User: A lysine stands beside a largely nonpolar patch on my target, a GST C-terminal domain-containing protein from Peronosporaceae. How does this 77-residue minibinder sit there?

Target: MTIARYAVKLTGLYPQDPLECLRVDMVSESLVDVKTLISEIAYRTPDEAAKTEKTKKQLEESVHKTFKVLDGFIQKGPFFLGDNTTYGDLKFYDLTKNGLGKFPGGSPSRYPKLTILVSKVESDPNVAAYLAKHQQ

Starting binder: SDDDDAEDGEISEEEDAELRAEAPKVVRILLMEFGRSPEALHIVRRGLQRQAKKASPREARLIRKVQRSLREIIEAQ

Here is the predicted structure of the unmutated complex.
């Protein structure tokens, strides 16, 4: 068990059933390419504009591919494993809000089950209170 | 200090020092895996709180240290 998995297990947001673990890990791994492209863009300088625009197109394609797969991965919903929020749901949520929120086409709005997932995370009482304070 | 200090009876000074070193590592991993958004971190903290109720004394102390750091990160935003 990796140090990262130990830390995640400490939160209680990692499932114990082996098949559920596999599904959550698959969600986490599917986000890696998107995160890598976001990071590449973040380190670009203004004199690399053409290269940056190429990477942004790759990002848009990666987002579409990834979201299509993940939307289809949700069965009953609202979360990737059903009624209980896990590590994968929060990692996806953070990617959409903090990683992709600055990019056109980074919204999950074209993917109905992913849109519901995001809304459900935001309905948590502590999350809702935070958002109300900071949305005005 | 009070005569009824359960924390002193549950965790040795040496174990607590190990947890002081371990807690920042756990925090860094949680931020890497869940991100820094207050929304996600609020849910992570609720999960940690539920786990602390059934954790060993060592794990409960680790969780408390991690919780303190996560709270500070949320409030700093």
């Amino acid at each position: 068990m990796t140090i990262a998995r130990y830390a995640v297990k400490l939160t209680g947001l990692y499932p114990q059933d082996p098949l559920e673990c596999l599904r959550v890990d698959m969600v986490s791994e599917s986000l890696v390419d998107v995160k890598t492209l976001i990071s590449e863009i973040a380190y670009r300088t203004p004199d690399e504009a053409a290269k940056t625009e190429k990477t942004k197109k790759q990002l848009e394609e990666s987002v579409h591919k990834t979201f299509k797969v993940l939307d289809g991965f949700i069965q009953k919903g609202p979360f990737f494993l059903g009624d209980n929020t896990t590590y994968g749901d929060l990692k996806f949520y953070d990617l959409t809000k903090n990683g992709l929120g600055k990019f056109p086409g980074g919204s999950p709005s074209r993917y109905p089950k992913l849109t519901i997932l995001v809304s459900k995370v935001e309905s948590d009482p502590n999350v809702a209170a935070y958002l109300a304070k900071h949305q005005q | 200090s009070d005569d009824d200090d359960a924390e002193d009876g549950e965790i040795s000074e040496e174990e607590d020092a190990e947890l002081r070193a371990e807690a920042p590592k756990v925090v860094r991993i949680l931020l890497m895996e869940f991100g820094r958004s207050p929304e996600a971190l609020h849910i992570v903290r609720r999960g940690l709180q539920r786990q602390a109720k059934k954790a060993s004394p060592r794990e409960a102390r680790l969780i408390r240290k991690v919780q303190r750091s996560l709270r500070e990160i949320i409030e700093a935003q």

Expert: Every structure and binding outcome here is a computed prediction, with no experiment behind it. That lysine, target Lys91, forms a salt bridge with Glu33 on the binder's second helix. Binder Ile29, Leu30 and Phe34, on the same helix, cover the neighbouring patch. The third helix reaches from target Tyr130 across to Thr11, and the fourth rests on target Leu10.

User: Is the R46K candidate predicted to bind more tightly than the start?

Expert: No, predicted binding is essentially unchanged. Binder Arg46, in the third helix, makes a salt bridge with target Asp124, and lysine preserves it. Either positive side chain seems to serve. The start remains the running best.

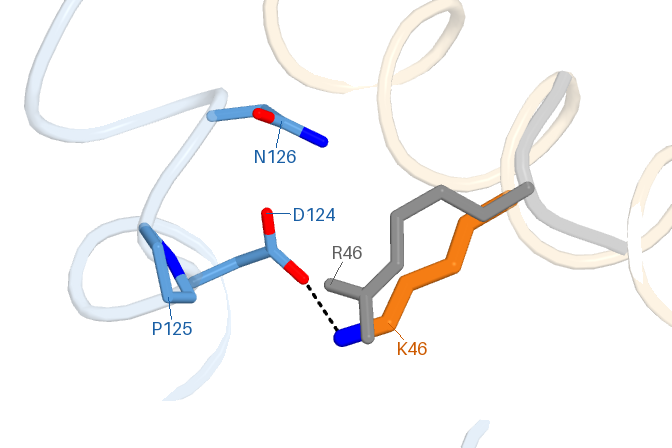
R46K near target Asp124, Pro125 and Asn126, with the old side chain gray, the new one orange and target residues blue. The close-ups each come from a single predicted structure, whose polar contacts are dashed; the description keeps to bonds found in a majority of the models.

User: Would you expect R36H to loosen the binder's hold?

Expert: No, the modelled hold is about the same, so Arg36 stays. This binder loop position only grazes target Asp94 with either side chain, which probably leaves little to gain or lose.

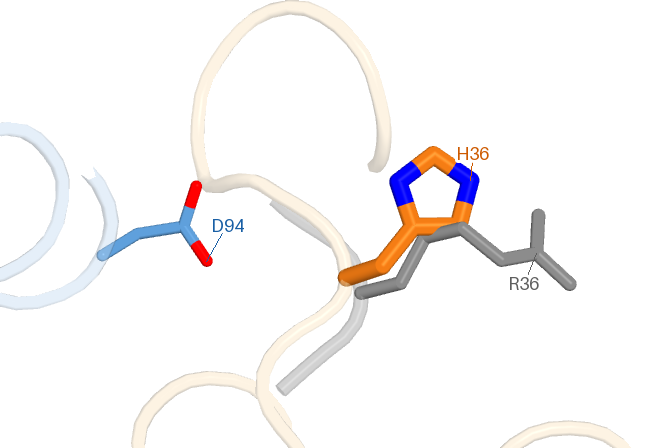
R36H beside target Asp94.

User: Following I29V, how does the candidate compare with the running best?

Expert: It is predicted to bind comparably. Binder Ile29 lies against target Ile3, Ala4 and Ala7. Valine is a carbon smaller but similarly branched, and it reaches the same residues. With no gain, the swap is set aside.

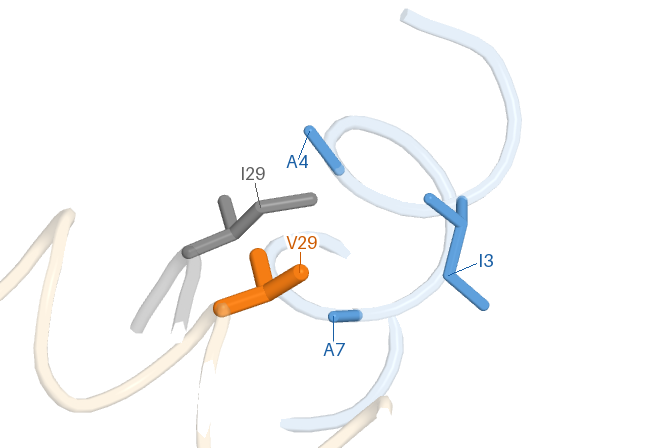
I29V with target Ile3, Ala4 and Ala7.

User: Does L30F weaken or strengthen the modelled association?

Expert: It weakens it greatly in the prediction. Binder Leu30 fits against target Ala7 and Thr11, whereas the phenylalanine candidate cannot be placed reliably on the target. A rigid ring may be too bulky so close to the target helix. Leu30 stays.

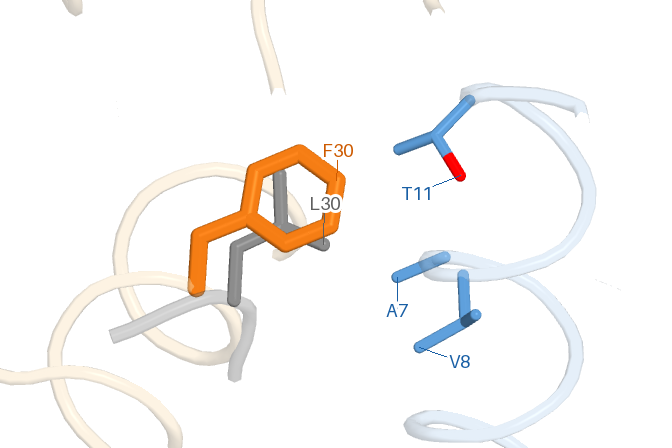
L30F with target Ala7, Val8 and Thr11.

User: Can you tell me whether Q67M damages the interface?

Expert: It is predicted to benefit binding, and Q67M enters the running best. Neither glutamine nor methionine at this fourth-helix position keeps a steady contact with the target, though binder Glu59 now leans on target Leu10. Methionine might adjust how the helix settles within the binder, but no direct contact explains the gain.

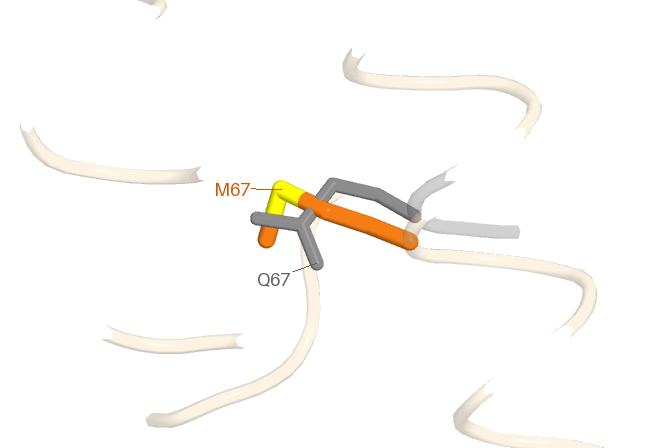
Q67M, with no target residue close enough to draw.

User: With Q67M in place, is R46K expected to bind more tightly than the running best?

Expert: No, computed binding is again about the same. Lysine retains the salt bridge to target Asp124, and binder Glu33 adds a backbone hydrogen bond with target Lys91, without evident benefit. Arg46 is kept.

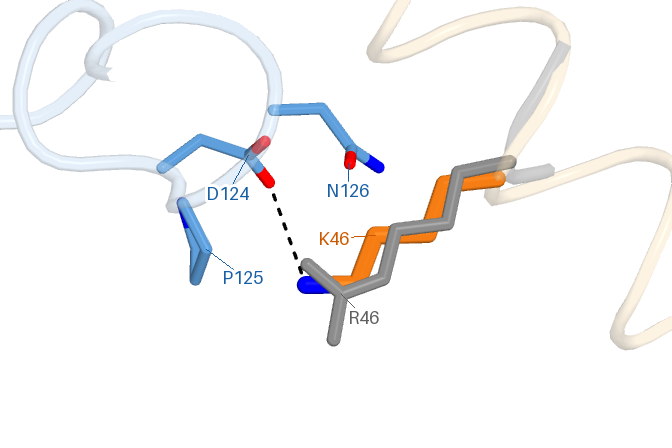
R46K alongside target Asp124, Pro125 and Asn126.

User: Would you expect V44I to loosen the hold?

Expert: No, the predicted hold is unchanged. Binder Val44, in the third helix, only brushes target Thr11, Leu13 and Leu90. The larger isoleucine settles against Leu90, but an added nonpolar contact need not improve the interface as a whole. Val44 stays.

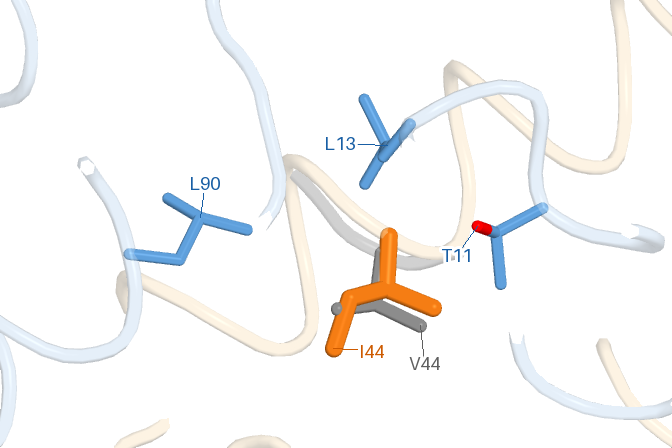
V44I among target Thr11, Leu13 and Leu90.

User: How does the binder compare with the running best after I29L?

Expert: It is predicted to bind worse, so the swap is dropped. Leucine still meets target Ala4 and Ala7 but loses Ile3, while binder Glu33 picks up Ala4. Moving the branch farther from the backbone may give a shape that fits poorly against Ile3.

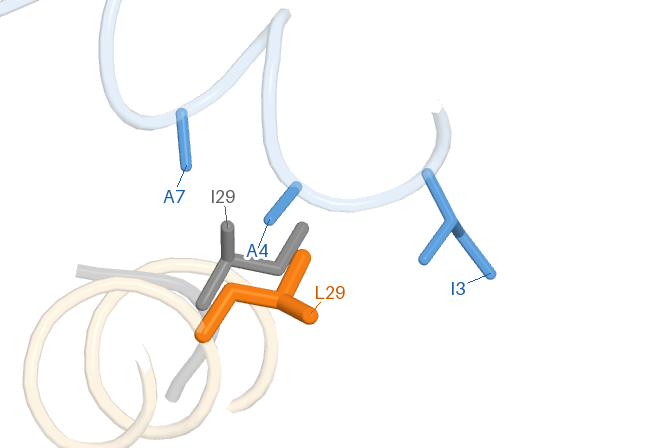
I29L with target Ile3, Ala4 and Ala7.

User: And does I29M weaken or strengthen the association?

Expert: Neither, as modelled, and Ile29 remains. Methionine gives up target Ala7 but keeps Ile3 and Ala4. Isoleucine, valine and methionine all reach Ile3 and fare alike, while leucine misses it, suggesting that this contact matters more than the one with Ala7.

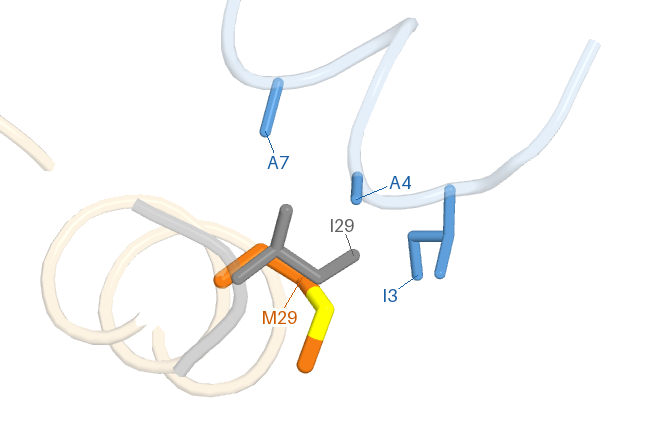
I29M with target Ile3, Ala4 and Ala7.

User: Does E33K damage the interface?

Expert: Yes, predicted binding suffers severely. Binder Glu33 rests on target Val8 and Tyr87, hydrogen-bonds to Tyr87 and pairs with Lys91. With lysine there, no dependable bound arrangement emerges. The reversal presumably turns attraction to Lys91 into repulsion, and it is rejected.

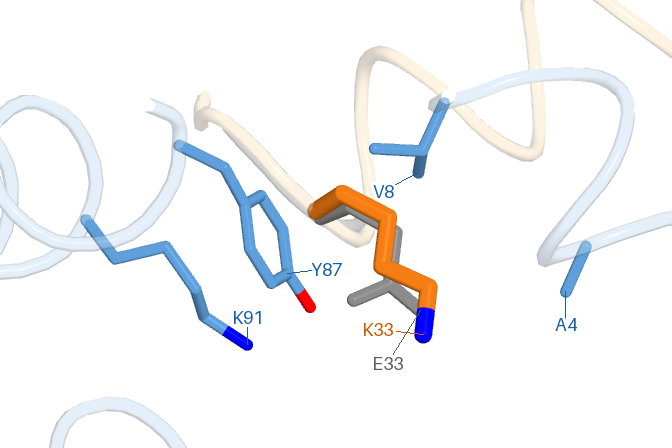
E33K laid onto the earlier design's pose, with target Ala4, Val8, Tyr87 and Lys91.

User: Is E33A predicted to bind more tightly than the running best?

Expert: No, predicted binding is weaker. Alanine loses the contacts with target Val8, Tyr87 and Lys91 and instead makes a backbone hydrogen bond with target Asn126, which suggests a shifted binder. Binder Glu59 also leaves target Leu10. Removing the acidic side chain seems to cost less than reversing its charge. Glu33 stays.

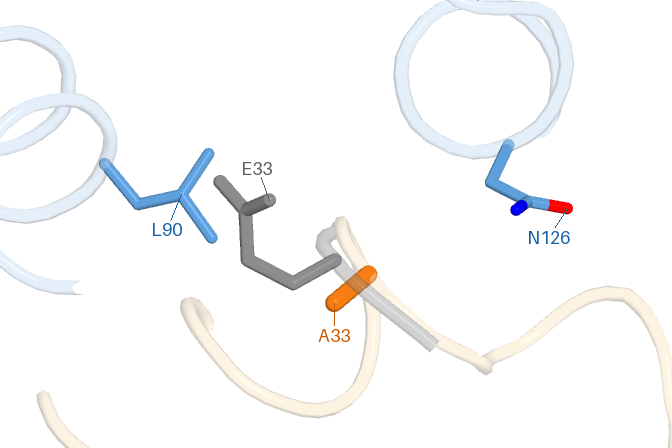
E33A with the old binder laid onto the new pose, near target Leu90 and Asn126.

User: Would you expect S69G to loosen the hold?

Expert: No, it tightens the modelled hold, making Q67M+S69G the running best. This fourth-helix position has no lasting target contact before or after, although binder Val44 now sits against target Thr11. Glycine usually destabilizes helices, yet its flexibility might let this binder seat differently. The contacts leave the cause uncertain.

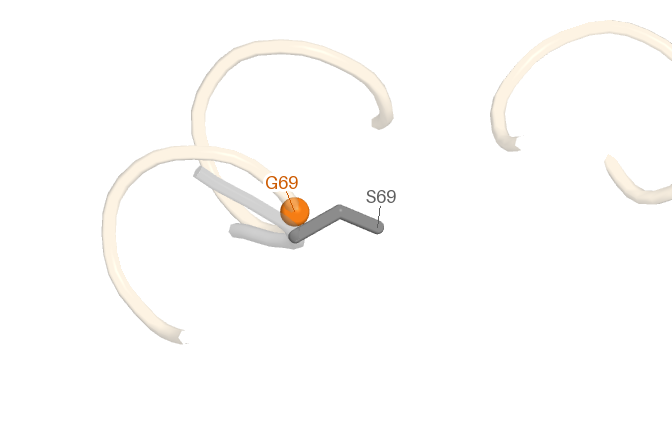
S69G, with no target residue near enough to show.

User: Following I63T, how does the candidate compare?

Expert: It is predicted to bind far worse than the running best. Binder Ile63, in the fourth helix, presses against target Leu10, which threonine hardly reaches. The smaller, polar side chain probably covers that leucine poorly and may also unsettle the binder's own packing. Ile63 is retained.

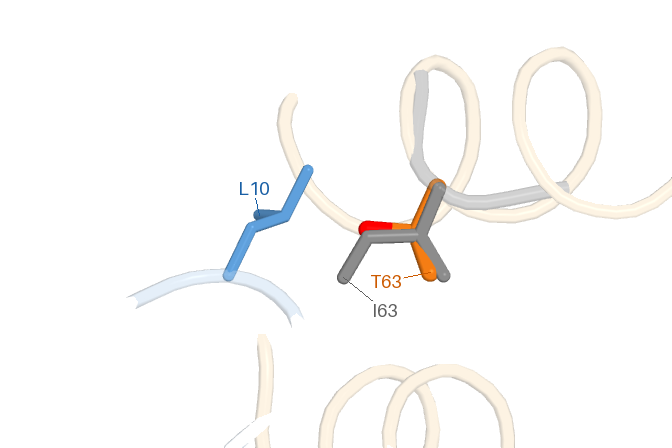
I63T beside target Leu10.

User: Does L62M weaken or strengthen the association?

Expert: It weakens the computed association, so Leu62 stays. In the running best, this fourth-helix residue only skims target Tyr6 and Leu10, and methionine does likewise. Binder Val26 gains a contact with target Ala7. These contacts don't account for the loss.

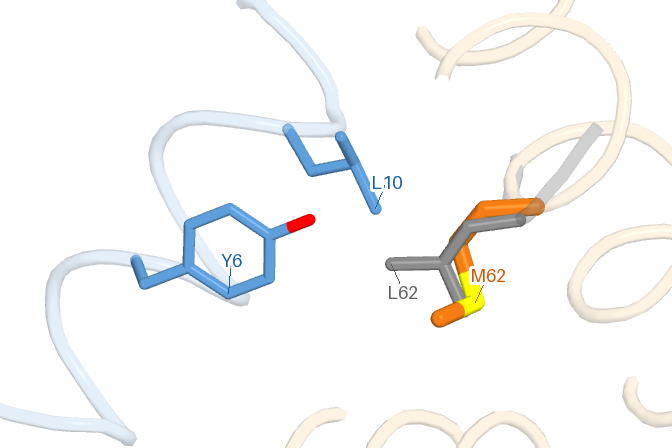
L62M with target Tyr6 and Leu10.

User: Can you tell me whether G47F harms the interface?

Expert: Yes, binding is expected to suffer heavily. Binder Gly47, in the third helix, lightly touches target Thr11, and with phenylalanine the prediction finds no trustworthy placement. Having no side chain probably lets the helix approach closely where a ring cannot fit. Gly47 is kept.

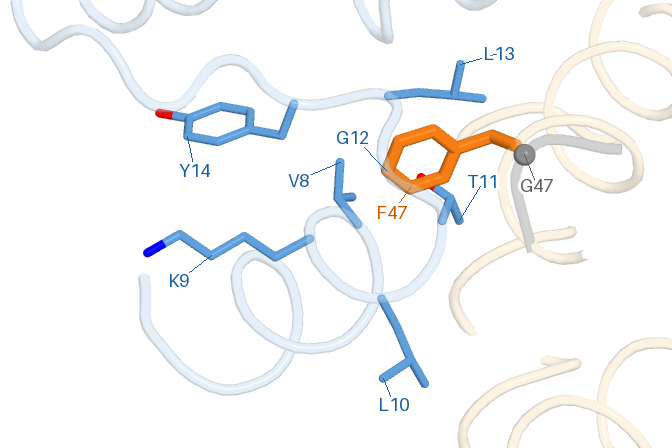
G47F laid onto the earlier design's pose, with target residues Val8 through Tyr14.

User: Is F34D expected to bind more tightly than the running best?

Expert: No, predicted binding is much weaker. Binder Phe34 nestles among target Val8, Thr11, Leu13, Tyr87 and Leu90, while the aspartate candidate has no convincing docked position. It likely loses the ring's packing and also puts a charge in a greasy pocket, where giving up water is costly. Phe34 stays.

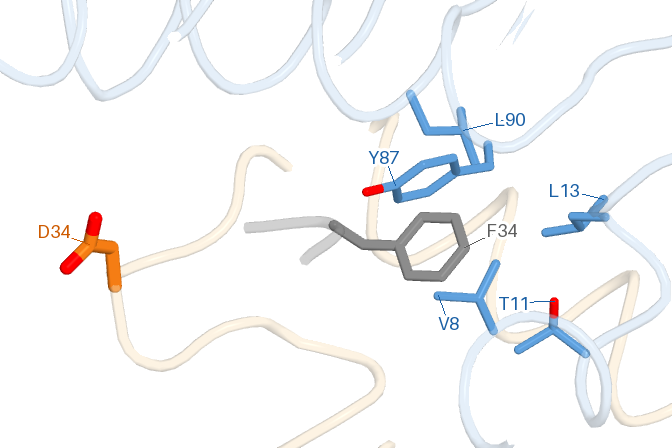
F34D laid onto the earlier design's pose, with target Val8, Thr11, Leu13, Tyr87 and Leu90.

User: Would you expect L48S to loosen the hold?

Expert: Yes, the modelled hold loosens. Binder Leu48, in the third helix, covers target Leu10 and Thr11; serine instead has a hydrogen bond between its backbone and that of Thr11. Binder Phe34 also loses Thr11. Elsewhere, binder Glu22 hydrogen-bonds to target Tyr6 and binder Val26 meets target Ala7 and Leu10, apparently too little to replace the lost packing. Leu48 remains.

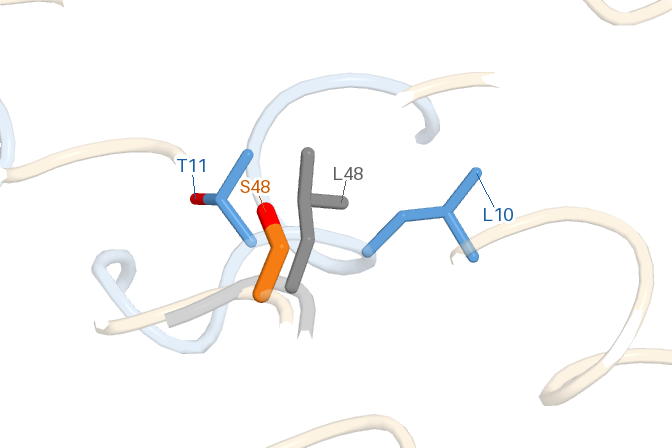
L48S with target Leu10 and Thr11.

User: After H42L, how does the binder compare with the running best?

Expert: It is predicted to bind far better, and the swap is carried forward. Binder His42, in the third helix, lies against target Asn126 and Tyr130. Leucine keeps Tyr130 and trades polar Asn126 for nonpolar Val127, while binder Glu39 comes off Tyr130. A hydrophobic side chain plausibly suits the surface formed by the valine and the aromatic ring better than histidine does.

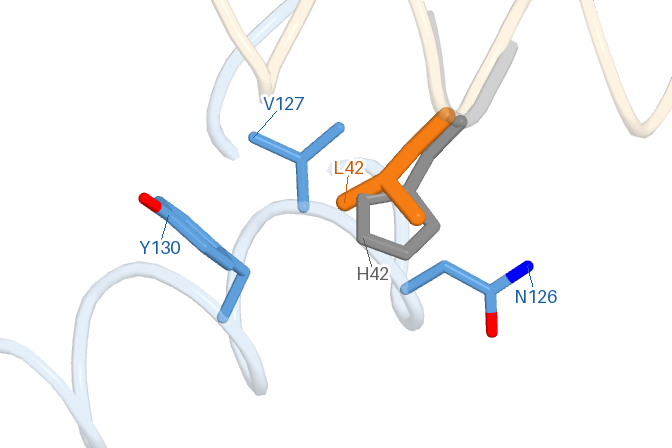
H42L with target Asn126, Val127 and Tyr130.

User: Which candidate is best overall?

Expert: H42L+Q67M+S69G, which is predicted to bind far better than the start and has a confidently modelled interface.

Its sequence: SDDDDAEDGEISEEEDAELRAEAPKVVRILLMEFGRSPEALLIVRRGLQRQAKKASPREARLIRKVMRGLREIIEAQ

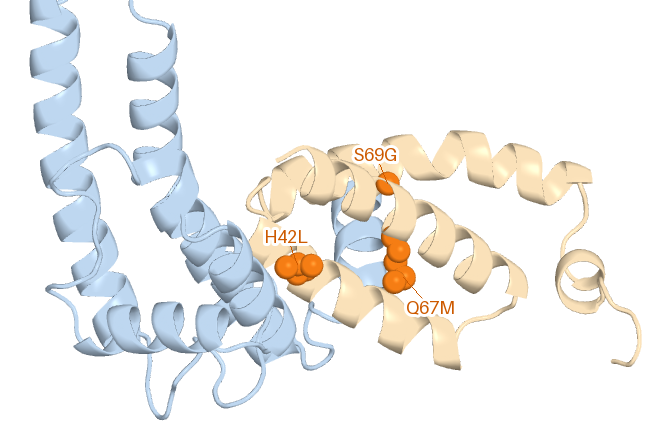
The whole final complex, with the target pale blue, the binder pale orange and side chains that differ from the start as orange spheres.

User: What does this target want from a binder?

Expert: The predictions favor well-fitted nonpolar side chains across the site. Binder Phe34 fills the pocket around target Val8, Leu13, Tyr87 and Leu90, binder Leu48 and Ile63 cover target Leu10, and binder Leu42 meets target Val127 and Tyr130. The more polar alternative at each of these positions fares worse.

They also favor complementary charges: glutamate at binder position 33 for target Lys91 and Tyr87, and arginine or lysine equally at 46, opposite target Asp124.

Shape matters as well. Binder position 29 accepts isoleucine, valine or methionine, all of which reach target Ile3, and position 62 does better with leucine than methionine. Binder Met67 and Gly69 are favored without steady target contact, presumably through indirect effects, while positions 36 and 44 tolerate the swaps tried.

On the binder, the predictions argue against a bulky ring at 30 or 47, leucine at 29, removing or reversing the charge at 33, and small polar or charged residues at 34, 48 and 63.